Walking a Small Protein Binder Across the Active-Site Face of Thioredoxin

Target, bacterial thioredoxin (possibly one domain of the full sequence): MAIQINETNFEKEVINSDVPVLVDFWAPWCAPCKTLGPVMDTLHDKLKGKAKVCKVNVDENPDLANRFGIRGIPTVISFNQGKTTETIVGVSNESAYLNALNLN
Starting binder, a 63-residue minibinder: GEEEEFTEREYLRKKPDGSLEPIEVKFFVEIDGKEKRISKKEAEELLKNNPDKKLFQEYEPIQ

Here is the predicted structure of the unmutated complex.
Amino acid sequence: MAIQINETNFEKEVINSDVPVLVDFWAPWCAPCKTLGPVMDTLHDKLKGKAKVCKVNVDENPDLANRFGIRGIPTVISFNQGKTTETIVGVSNESAYLNALNLN
Amino acid sequence: GEEEEFTEREYLRKKPDGSLEPIEVKFFVEIDGKEKRISKKEAEELLKNNPDKKLFQEYEPIQ
């Protein structure tokens, strides 16, 4: 299952990660976000040891959403060595997320 | 009217302090690198029939 993120664990789980990270910004009222959620959970489990998948609820974490300029959701941002590498706005497919992690 | 098909205004987000904030939500799809604003009904239809479409929603507080 994907890792749930808030202000208290964002640095540890995302910035200080030893592997690439996908961060899924979502909200409970967002229908396409809910469709993506299970895909992200499956991807996290599939890539254990090679990458991490994290989720940020923008309702609960407005400062994190603002920090990364989140305008539309779902938005998935990839991180490598604590730095953003790619931003994907809108629902996409597994191939796009693997490419964002540089795992294709 | 014209905005009711394209903007959802009945949603209340729960803020971290527990209070409720009314928001408006707009619906979009990205096709060939271009964002297209769509109706809520069209977004629901695309989500059902074409789940791979790059659907997203924007939100902002209502004054």

The target site is a patch of loops with some helix and strand around it. W29, C30, A31 and P32 belong to thioredoxin's well-known redox-active motif. Around them lie T35, the V58–D59–E60 loop, P62, the I70–P74 loop, and V89 through S92. The patch is largely nonpolar, with two charged landmarks: acidic D59 and basic R71.

In the starting model, binder Y11, I23, V25 and Y59 pack around target W29. Binder L47 and L55 cover the A31/P32 region, and F56 rests on V89 and G90. Binder R13 forms a salt bridge with D59, P16 sits against E60 and P62, and E35 and E58 both pair with R71. Q57 reaches C30, P32 and the backbone of A31. The backbones of L55 and Q57 also hydrogen-bond with those of V91 and I73.

Every structure and every binding outcome here comes from computation, not from an experiment. Each step changes the reference, meaning the best design so far. A substitution is carried forward only if the variant is predicted to do better.

1. The first substitution is K15L, on the binder's first strand. In the K15L variant, recognition of the target is predicted to be improved over the reference, so L15 is carried forward. Both K15 and L15 come only marginally near target D59. Two side-chain hydrogen bonds to target backbone also drop out of the model, R13 to D59 and Q57 to A31. The contacts therefore don't explain the gain.

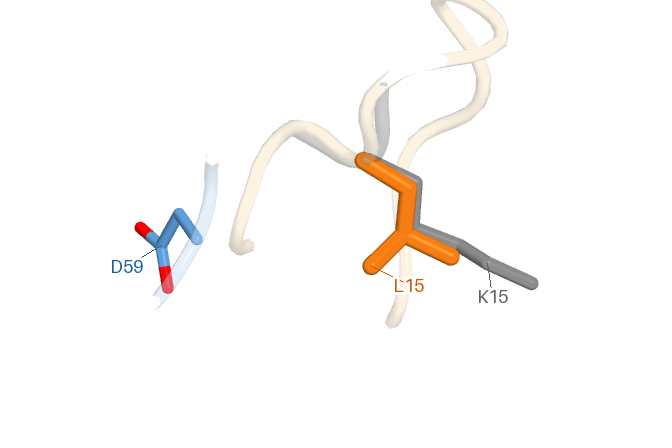
Close-up of K15L, with the old side chain in gray, the new one in orange and target D59 in blue. The close-ups each come from a single predicted structure, whose polar contacts are dashed; the discussion ignores those that don't recur across predictions.

2. This step joins L15H, on strand 1, to F56K, on strand 4. Predicted affinity for L15H + F56K: a large decline from the reference, which stays as it was. In the reference, F56 packs on target V89 and G90, while L15 has only a marginal approach to D59. The variant's modelled complex is too uncertain to show new contacts. Replacing an aromatic ring with a charged lysine on a nonpolar surface probably hurts, but the pair doesn't separate the two effects.

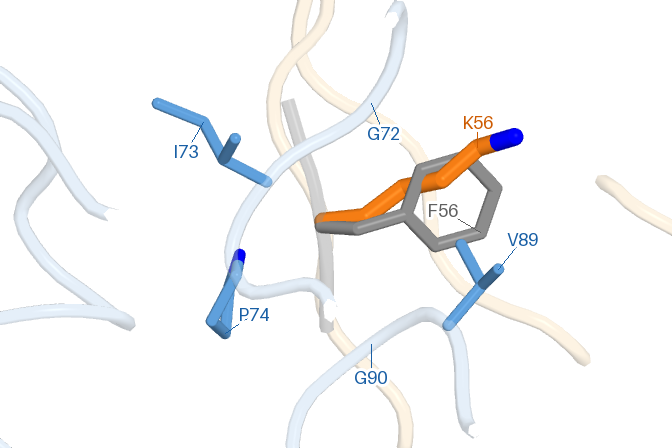
Close-up of F56K, with target G72, I73, P74, V89 and G90.

3. R13D reverses the charge of a strand 1 residue. By the model's reckoning, the R13D variant is a much weaker binder than the reference, and R13 is kept. R13 packs on target D59 and forms a salt bridge with it. No reliable interface is modelled for D13, but the likely reason is simple: an acid now faces an acid, so attraction becomes repulsion.

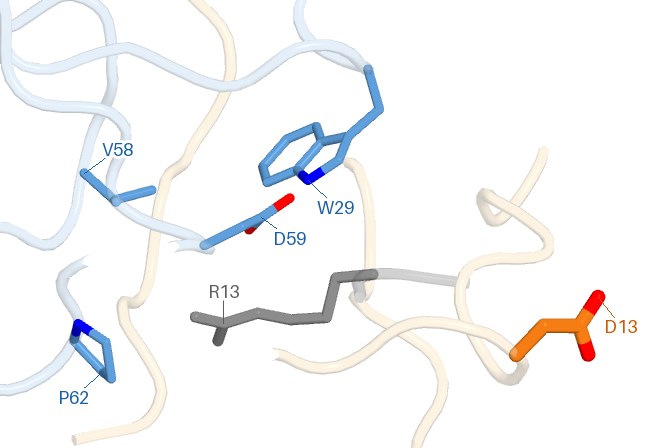
Close-up of R13D, laid onto the earlier design's pose, with target W29, V58, D59 and P62.

4. Y59F, on strand 4, removes one hydroxyl group and keeps the ring. As a result of Y59F, predicted affinity toward the target is lost, and the reference keeps Y59. The tyrosine packs on target W29, V58 and I73; the phenylalanine keeps only W29. The missing polar group may account for the smaller footprint.

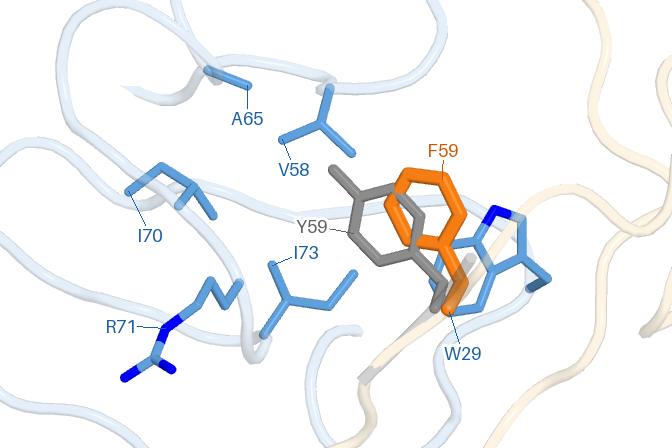
Close-up of Y59F, with target W29, V58, A65, I70, R71 and I73.

5. L55F and E58I both fall on strand 4. L55F + E58I in the binder: likely a much poorer binder than the reference, so neither is kept. F55 still packs on target P32, and its backbone still bonds with that of V91. At position 58, E58 packs on R71, whereas I58 only skirts R71 and G72. Elsewhere, binder L47 loses T35. Losing the negative charge opposite basic R71 is a plausible cause, though the larger side chain at 55 may contribute.

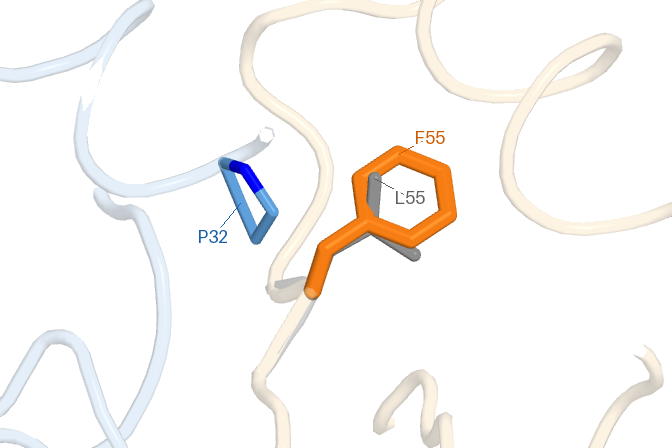
Close-up of L55F, with target P32.

6. F56E puts an acid where the reference has an aromatic ring. In the F56E variant, the interaction with the target is predicted to be greatly weakened, and F56 remains. F56 packs on target V89 and G90; with E56 the modelled complex can't be trusted for contacts. A charged side chain is probably a poor substitute for a ring on this nonpolar patch, and here the substitution stands alone.

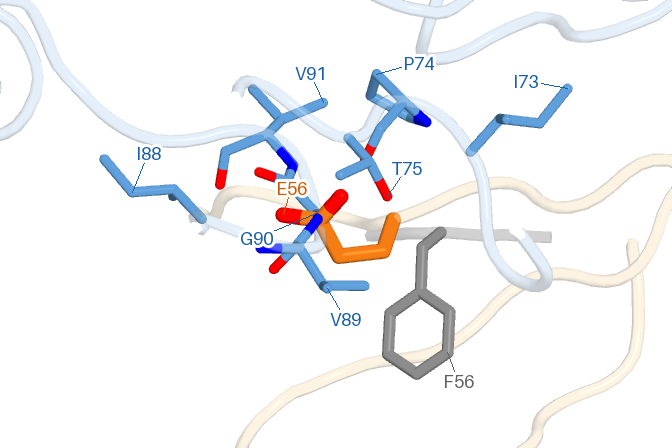
Close-up of F56E, laid onto the earlier design's pose, with target I73, P74, T75, I88, V89, G90 and V91.

7. P16H changes a binder loop residue. In the P16H variant, recognition of the target is predicted to be far poorer than in the reference, so P16 stays. The proline packs on target E60 and P62, while the histidine variant yields no dependable interface. Histidine is larger and more polar, which may suit this small contact badly.

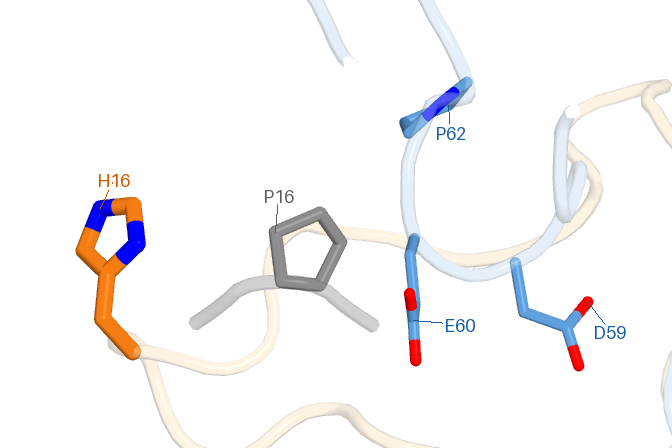
Close-up of P16H, laid onto the earlier design's pose, with target D59, E60 and P62.

8. Y11E replaces a strand 1 aromatic with an acid. Predicted affinity for Y11E: a decline from the reference, which keeps Y11. Both side chains pack on target W29. Binder Q57 gains a side-chain hydrogen bond to the backbone of A31, while L47 loses T35. Glutamate has no ring to offer the tryptophan, so contact with W29 is probably of lower quality even though it persists.

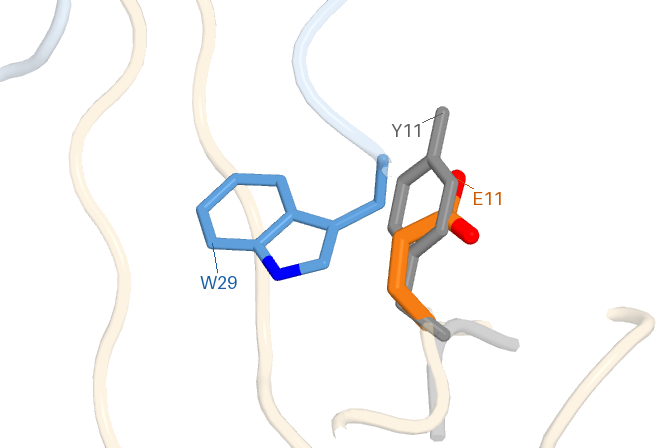
Close-up of Y11E, with target W29.

9. K54G trims a loop residue just before strand 4 to glycine. By the model's reckoning, the K54G variant is a weaker binder than the reference, and K54 is retained. K54 only grazes target I88 through V91, whereas the backbone of G54 hydrogen-bonds with that of V91. Binder P51, D52 and F56 also pick up T35, S92 and G72 respectively, while Y59 loses I73. More contacts appear than vanish, so they leave the decline unexplained.

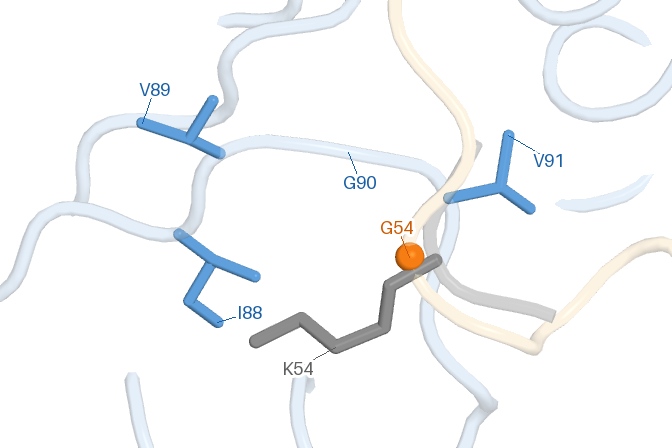
Close-up of K54G, with target I88, V89, G90 and V91.

10. L55S and Y59F are made together on strand 4. As a result of L55S + Y59F, much predicted affinity toward the target is lost, and the reference is unchanged. S55 keeps its backbone bond with target V91 but no longer packs on P32. F59 again keeps W29 and loses V58 and I73. L47 loses T35, while Q57 gains its bond to the backbone of A31. Small, polar serine probably covers P32 less well than leucine; since Y59F alone was already predicted to be worse, both changes may contribute.

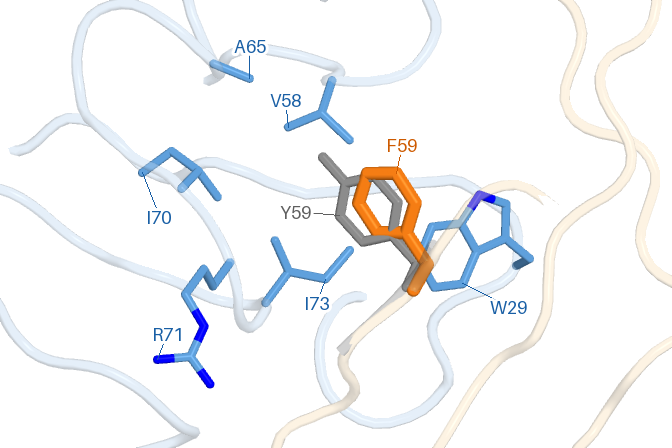
Close-up of Y59F in the paired variant, with target W29, V58, A65, I70, R71 and I73.

11. E42K, on the binder's helix, accompanies Y59W on strand 4. E42K + Y59W in the binder: likely a better binder than the reference, so both are carried forward. Neither E42 nor K42 holds a steady contact with the target. W59 keeps target W29, V58 and I73 and adds I70, and Q57 regains its bond to the backbone of A31. The larger aromatic surface of tryptophan is a reasonable explanation, but E42K wasn't tested separately.

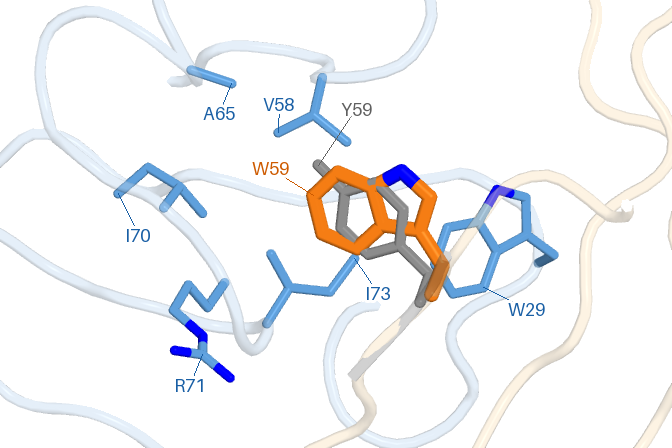
Close-up of Y59W, with target W29, V58, A65, I70, R71 and I73.

12. R13Q and E58D alter the two charged contact positions. In the R13Q + E58D variant, the interaction with the target is predicted to be greatly weakened, and neither is kept. R13 pairs with target D59, and E58 packs on R71; the variant gives no interface firm enough to interpret. Neutral glutamine can't form R13's salt bridge, while aspartate keeps the charge of E58 on a shorter side chain. Their separate costs remain unknown.

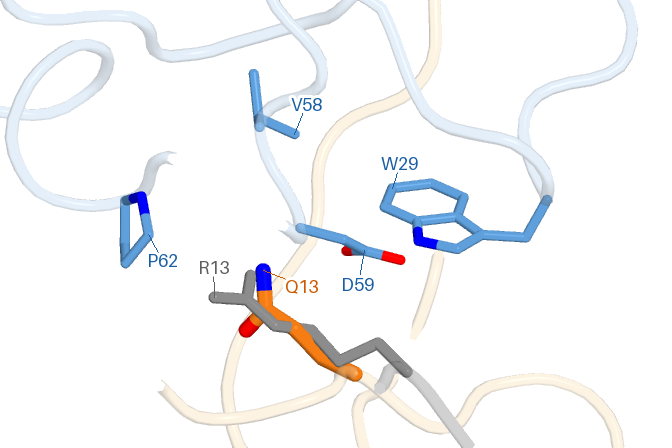
Close-up of R13Q, with target W29, V58, D59 and P62.

13. I23R, on strand 2, comes with W59Y, which restores the starting residue at 59. In this I23R + W59Y variant, recognition of the target is predicted to be far poorer than in the reference, which keeps I23 and W59. I23 packs on target W29; R23 has no steady contact. Y59 actually touches more residues than W59, adding A65 and R71. Binder F27 and D52 gain contacts too, but P16 loses E60 and P62, and V25 loses W29. A charged arginine in place of a nonpolar side chain beside W29 is a likely problem, though not an isolated one.

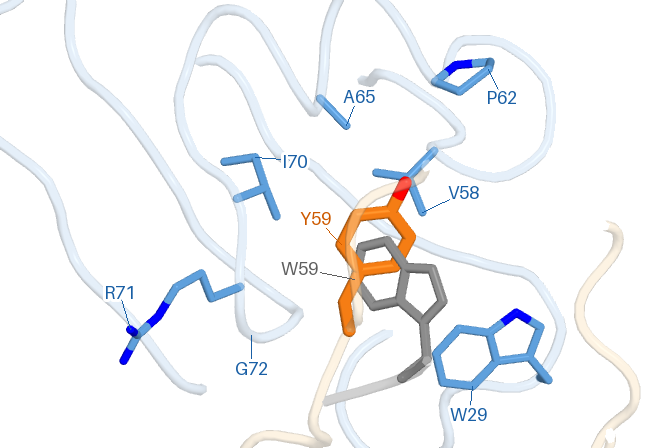
Close-up of W59Y, with target W29, V58, P62, A65, I70, R71 and G72.

14. E24N exchanges an acid for a neutral polar residue on strand 2. Predicted affinity for E24N: a decline from the reference, so E24 stays. Neither residue has a steady contact with the target, and nothing in the interface explains the result.

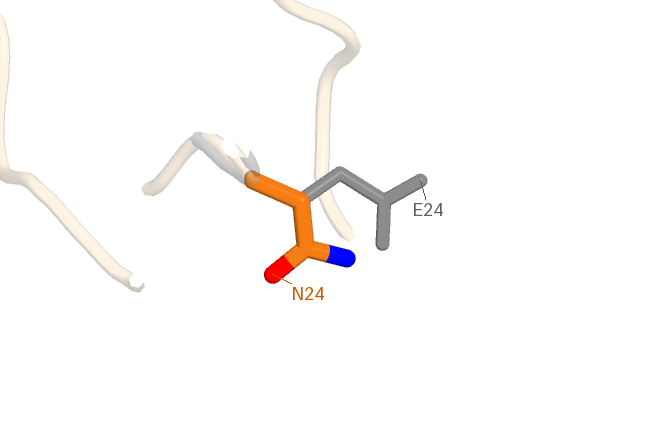
Close-up of E24N, with no target residue close enough to be drawn.

15. Q57A and W59Y are made together on strand 4. By the model's reckoning, the Q57A + W59Y variant is a much weaker binder than the reference, and both original residues remain. Q57 packs on target C30 and P32 and bonds to the backbone of A31; A57 keeps only the backbone bond with I73. Y59 retains W29 but loses V58, I70 and I73, while binder F27 gains P32. Alanine is too small to replace what glutamine's side chain does, but the shared loss can't be divided.

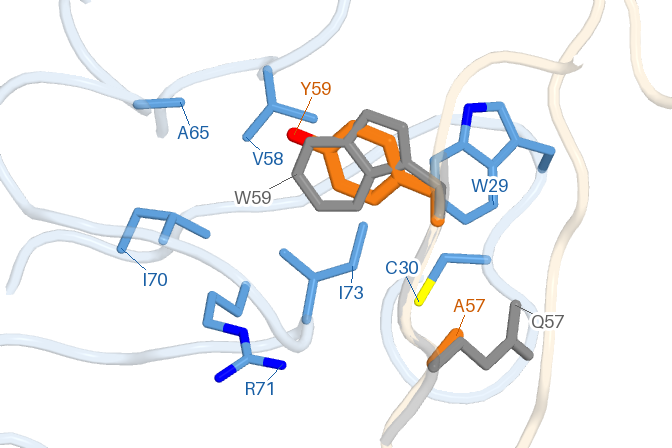
Close-up of Q57A and W59Y, with target W29, C30, V58, A65, I70, R71 and I73.

16. E58Q and W59E change neighbours on strand 4. As a result of E58Q + W59E, much predicted affinity toward the target is lost, and the reference stands. E58 packs on target R71, and W59 covers W29, V58, I70 and I73; the variant's own contacts can't be read with confidence. The pair removes a charge near R71 and an aromatic ring near W29, either of which could be costly.

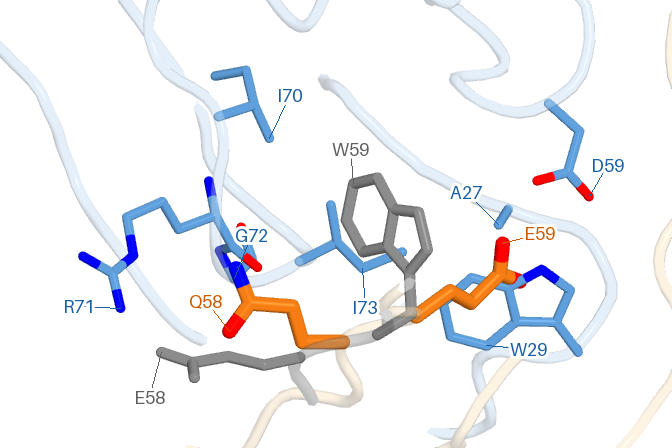
Close-up of W59E and E58Q, laid onto the earlier design's pose, with target A27, W29, D59, I70, R71, G72 and I73.

17. F56Q and Q57W swap the character of two adjacent residues: aromatic becomes polar, and polar becomes aromatic. F56Q + Q57W in the binder: likely a much poorer binder than the reference, so neither is adopted. F56 packs on target V89 and G90, while Q57 serves C30, P32, A31 and I73. The variant's interface is unresolved. Moving the ring one position along probably doesn't preserve either role.

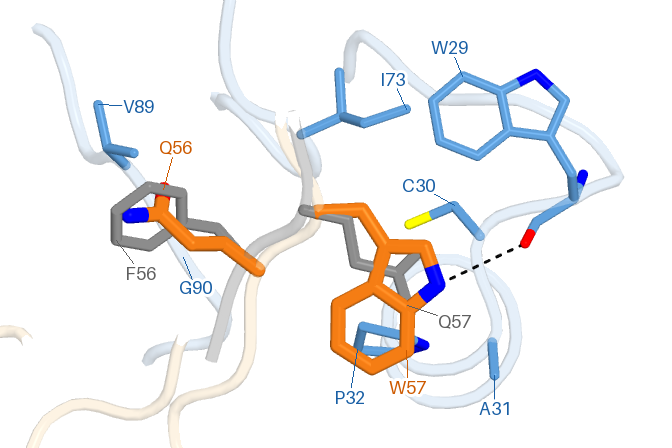
Close-up of Q57W and F56Q, with target W29, C30, A31, P32, I73, V89 and G90.

18. F6L and K53A both change loop residues of the binder. In the F6L + K53A variant, the interaction with the target is predicted to be strengthened, and both are carried forward. Position 6 has no steady target contact before or after, and position 53 stays at the margin of V91. The contacts give no reason for the gain, nor do they show which substitution matters.

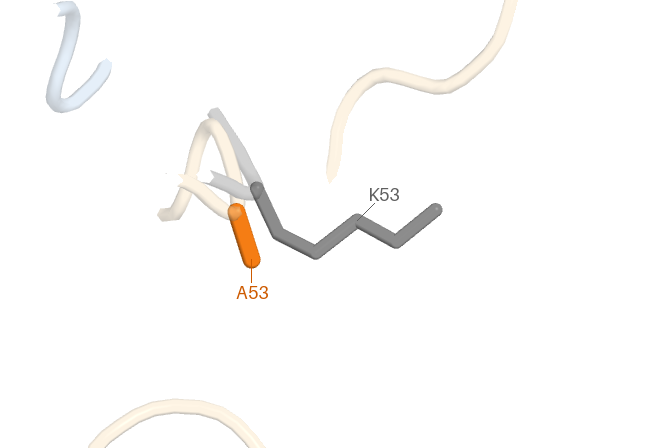
Close-up of K53A, with no target residue close enough to be drawn.

19. E35G, on strand 3, is paired with L55I on strand 4. In the E35G + L55I variant, recognition of the target is predicted to be poorer than in the reference, so neither is kept. Position 35 has no steady contact in either model, and I55 keeps both the packing on target P32 and the backbone bond with V91. F56 gains G72 and Q57 gains W29, but L47 loses T35 and E58 loses R71. Those last two losses may matter, though their cause isn't isolated.

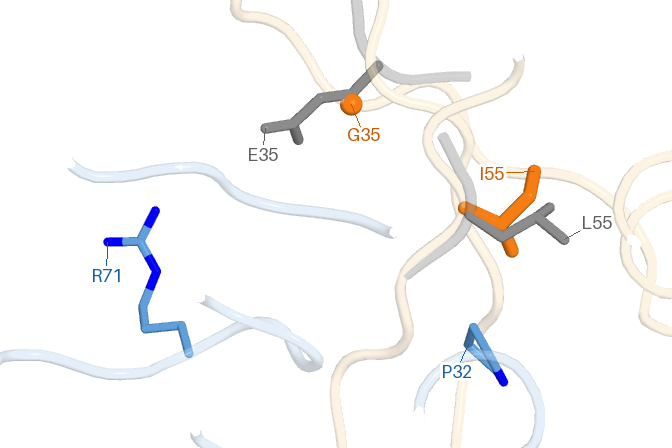
Close-up of L55I and E35G, with target P32 and R71.

The best design overall is the one reached at step 18, carrying F6L, K15L, E42K, K53A and Y59W. It is predicted to be a far stronger binder than the start: GEEEELTEREYLRKLPDGSLEPIEVKFFVEIDGKEKRISKKKAEELLKNNPDAKLFQEWEPIQ

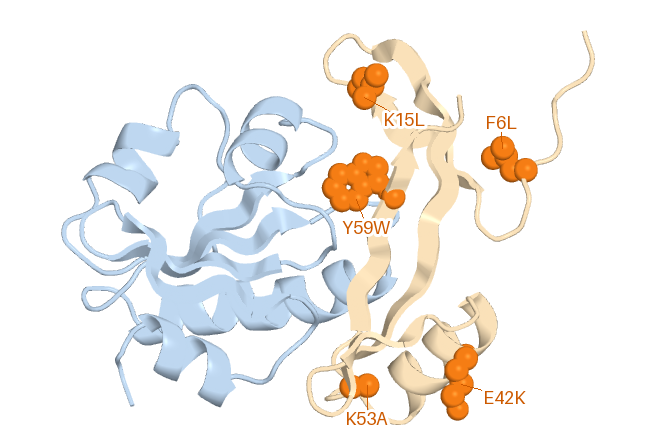
The whole final complex, with the target in pale blue, the binder in pale orange and the side chains that differ from the start as orange spheres.

What does this target want from a binder? Around W29, the predictions favor aromatic and nonpolar side chains: Y11, I23, V25 and a broad aromatic at 59. Tryptophan at 59 belongs to the best design, although its gain arrived with E42K. An acid at 11 is disfavored on its own. Arginine at 23 and glutamate at 59 appear only in poor pairs.

Beside V89 and G90, position 56 calls for an aromatic ring; glutamate alone is strongly disfavored, and lysine and glutamine fare badly in combinations. Leucine at 47 and 55 suits the A31/P32 region, though every test at 55 included another change. Q57 combines packing with hydrogen bonding, and its replacements fail only in company.

Charge should complement the target: a positive R13 toward D59, and a negative E58 toward R71. The evidence for R13 is firmer, because R13D was tested alone, whereas every change at 58 had a partner. P16 is best left in place against E60 and P62.

Finally, K15L, F6L + K53A and E24N show predicted affinity shifting with little or no change in direct contact at the substituted positions. Contacts are a useful guide here, but not a complete one.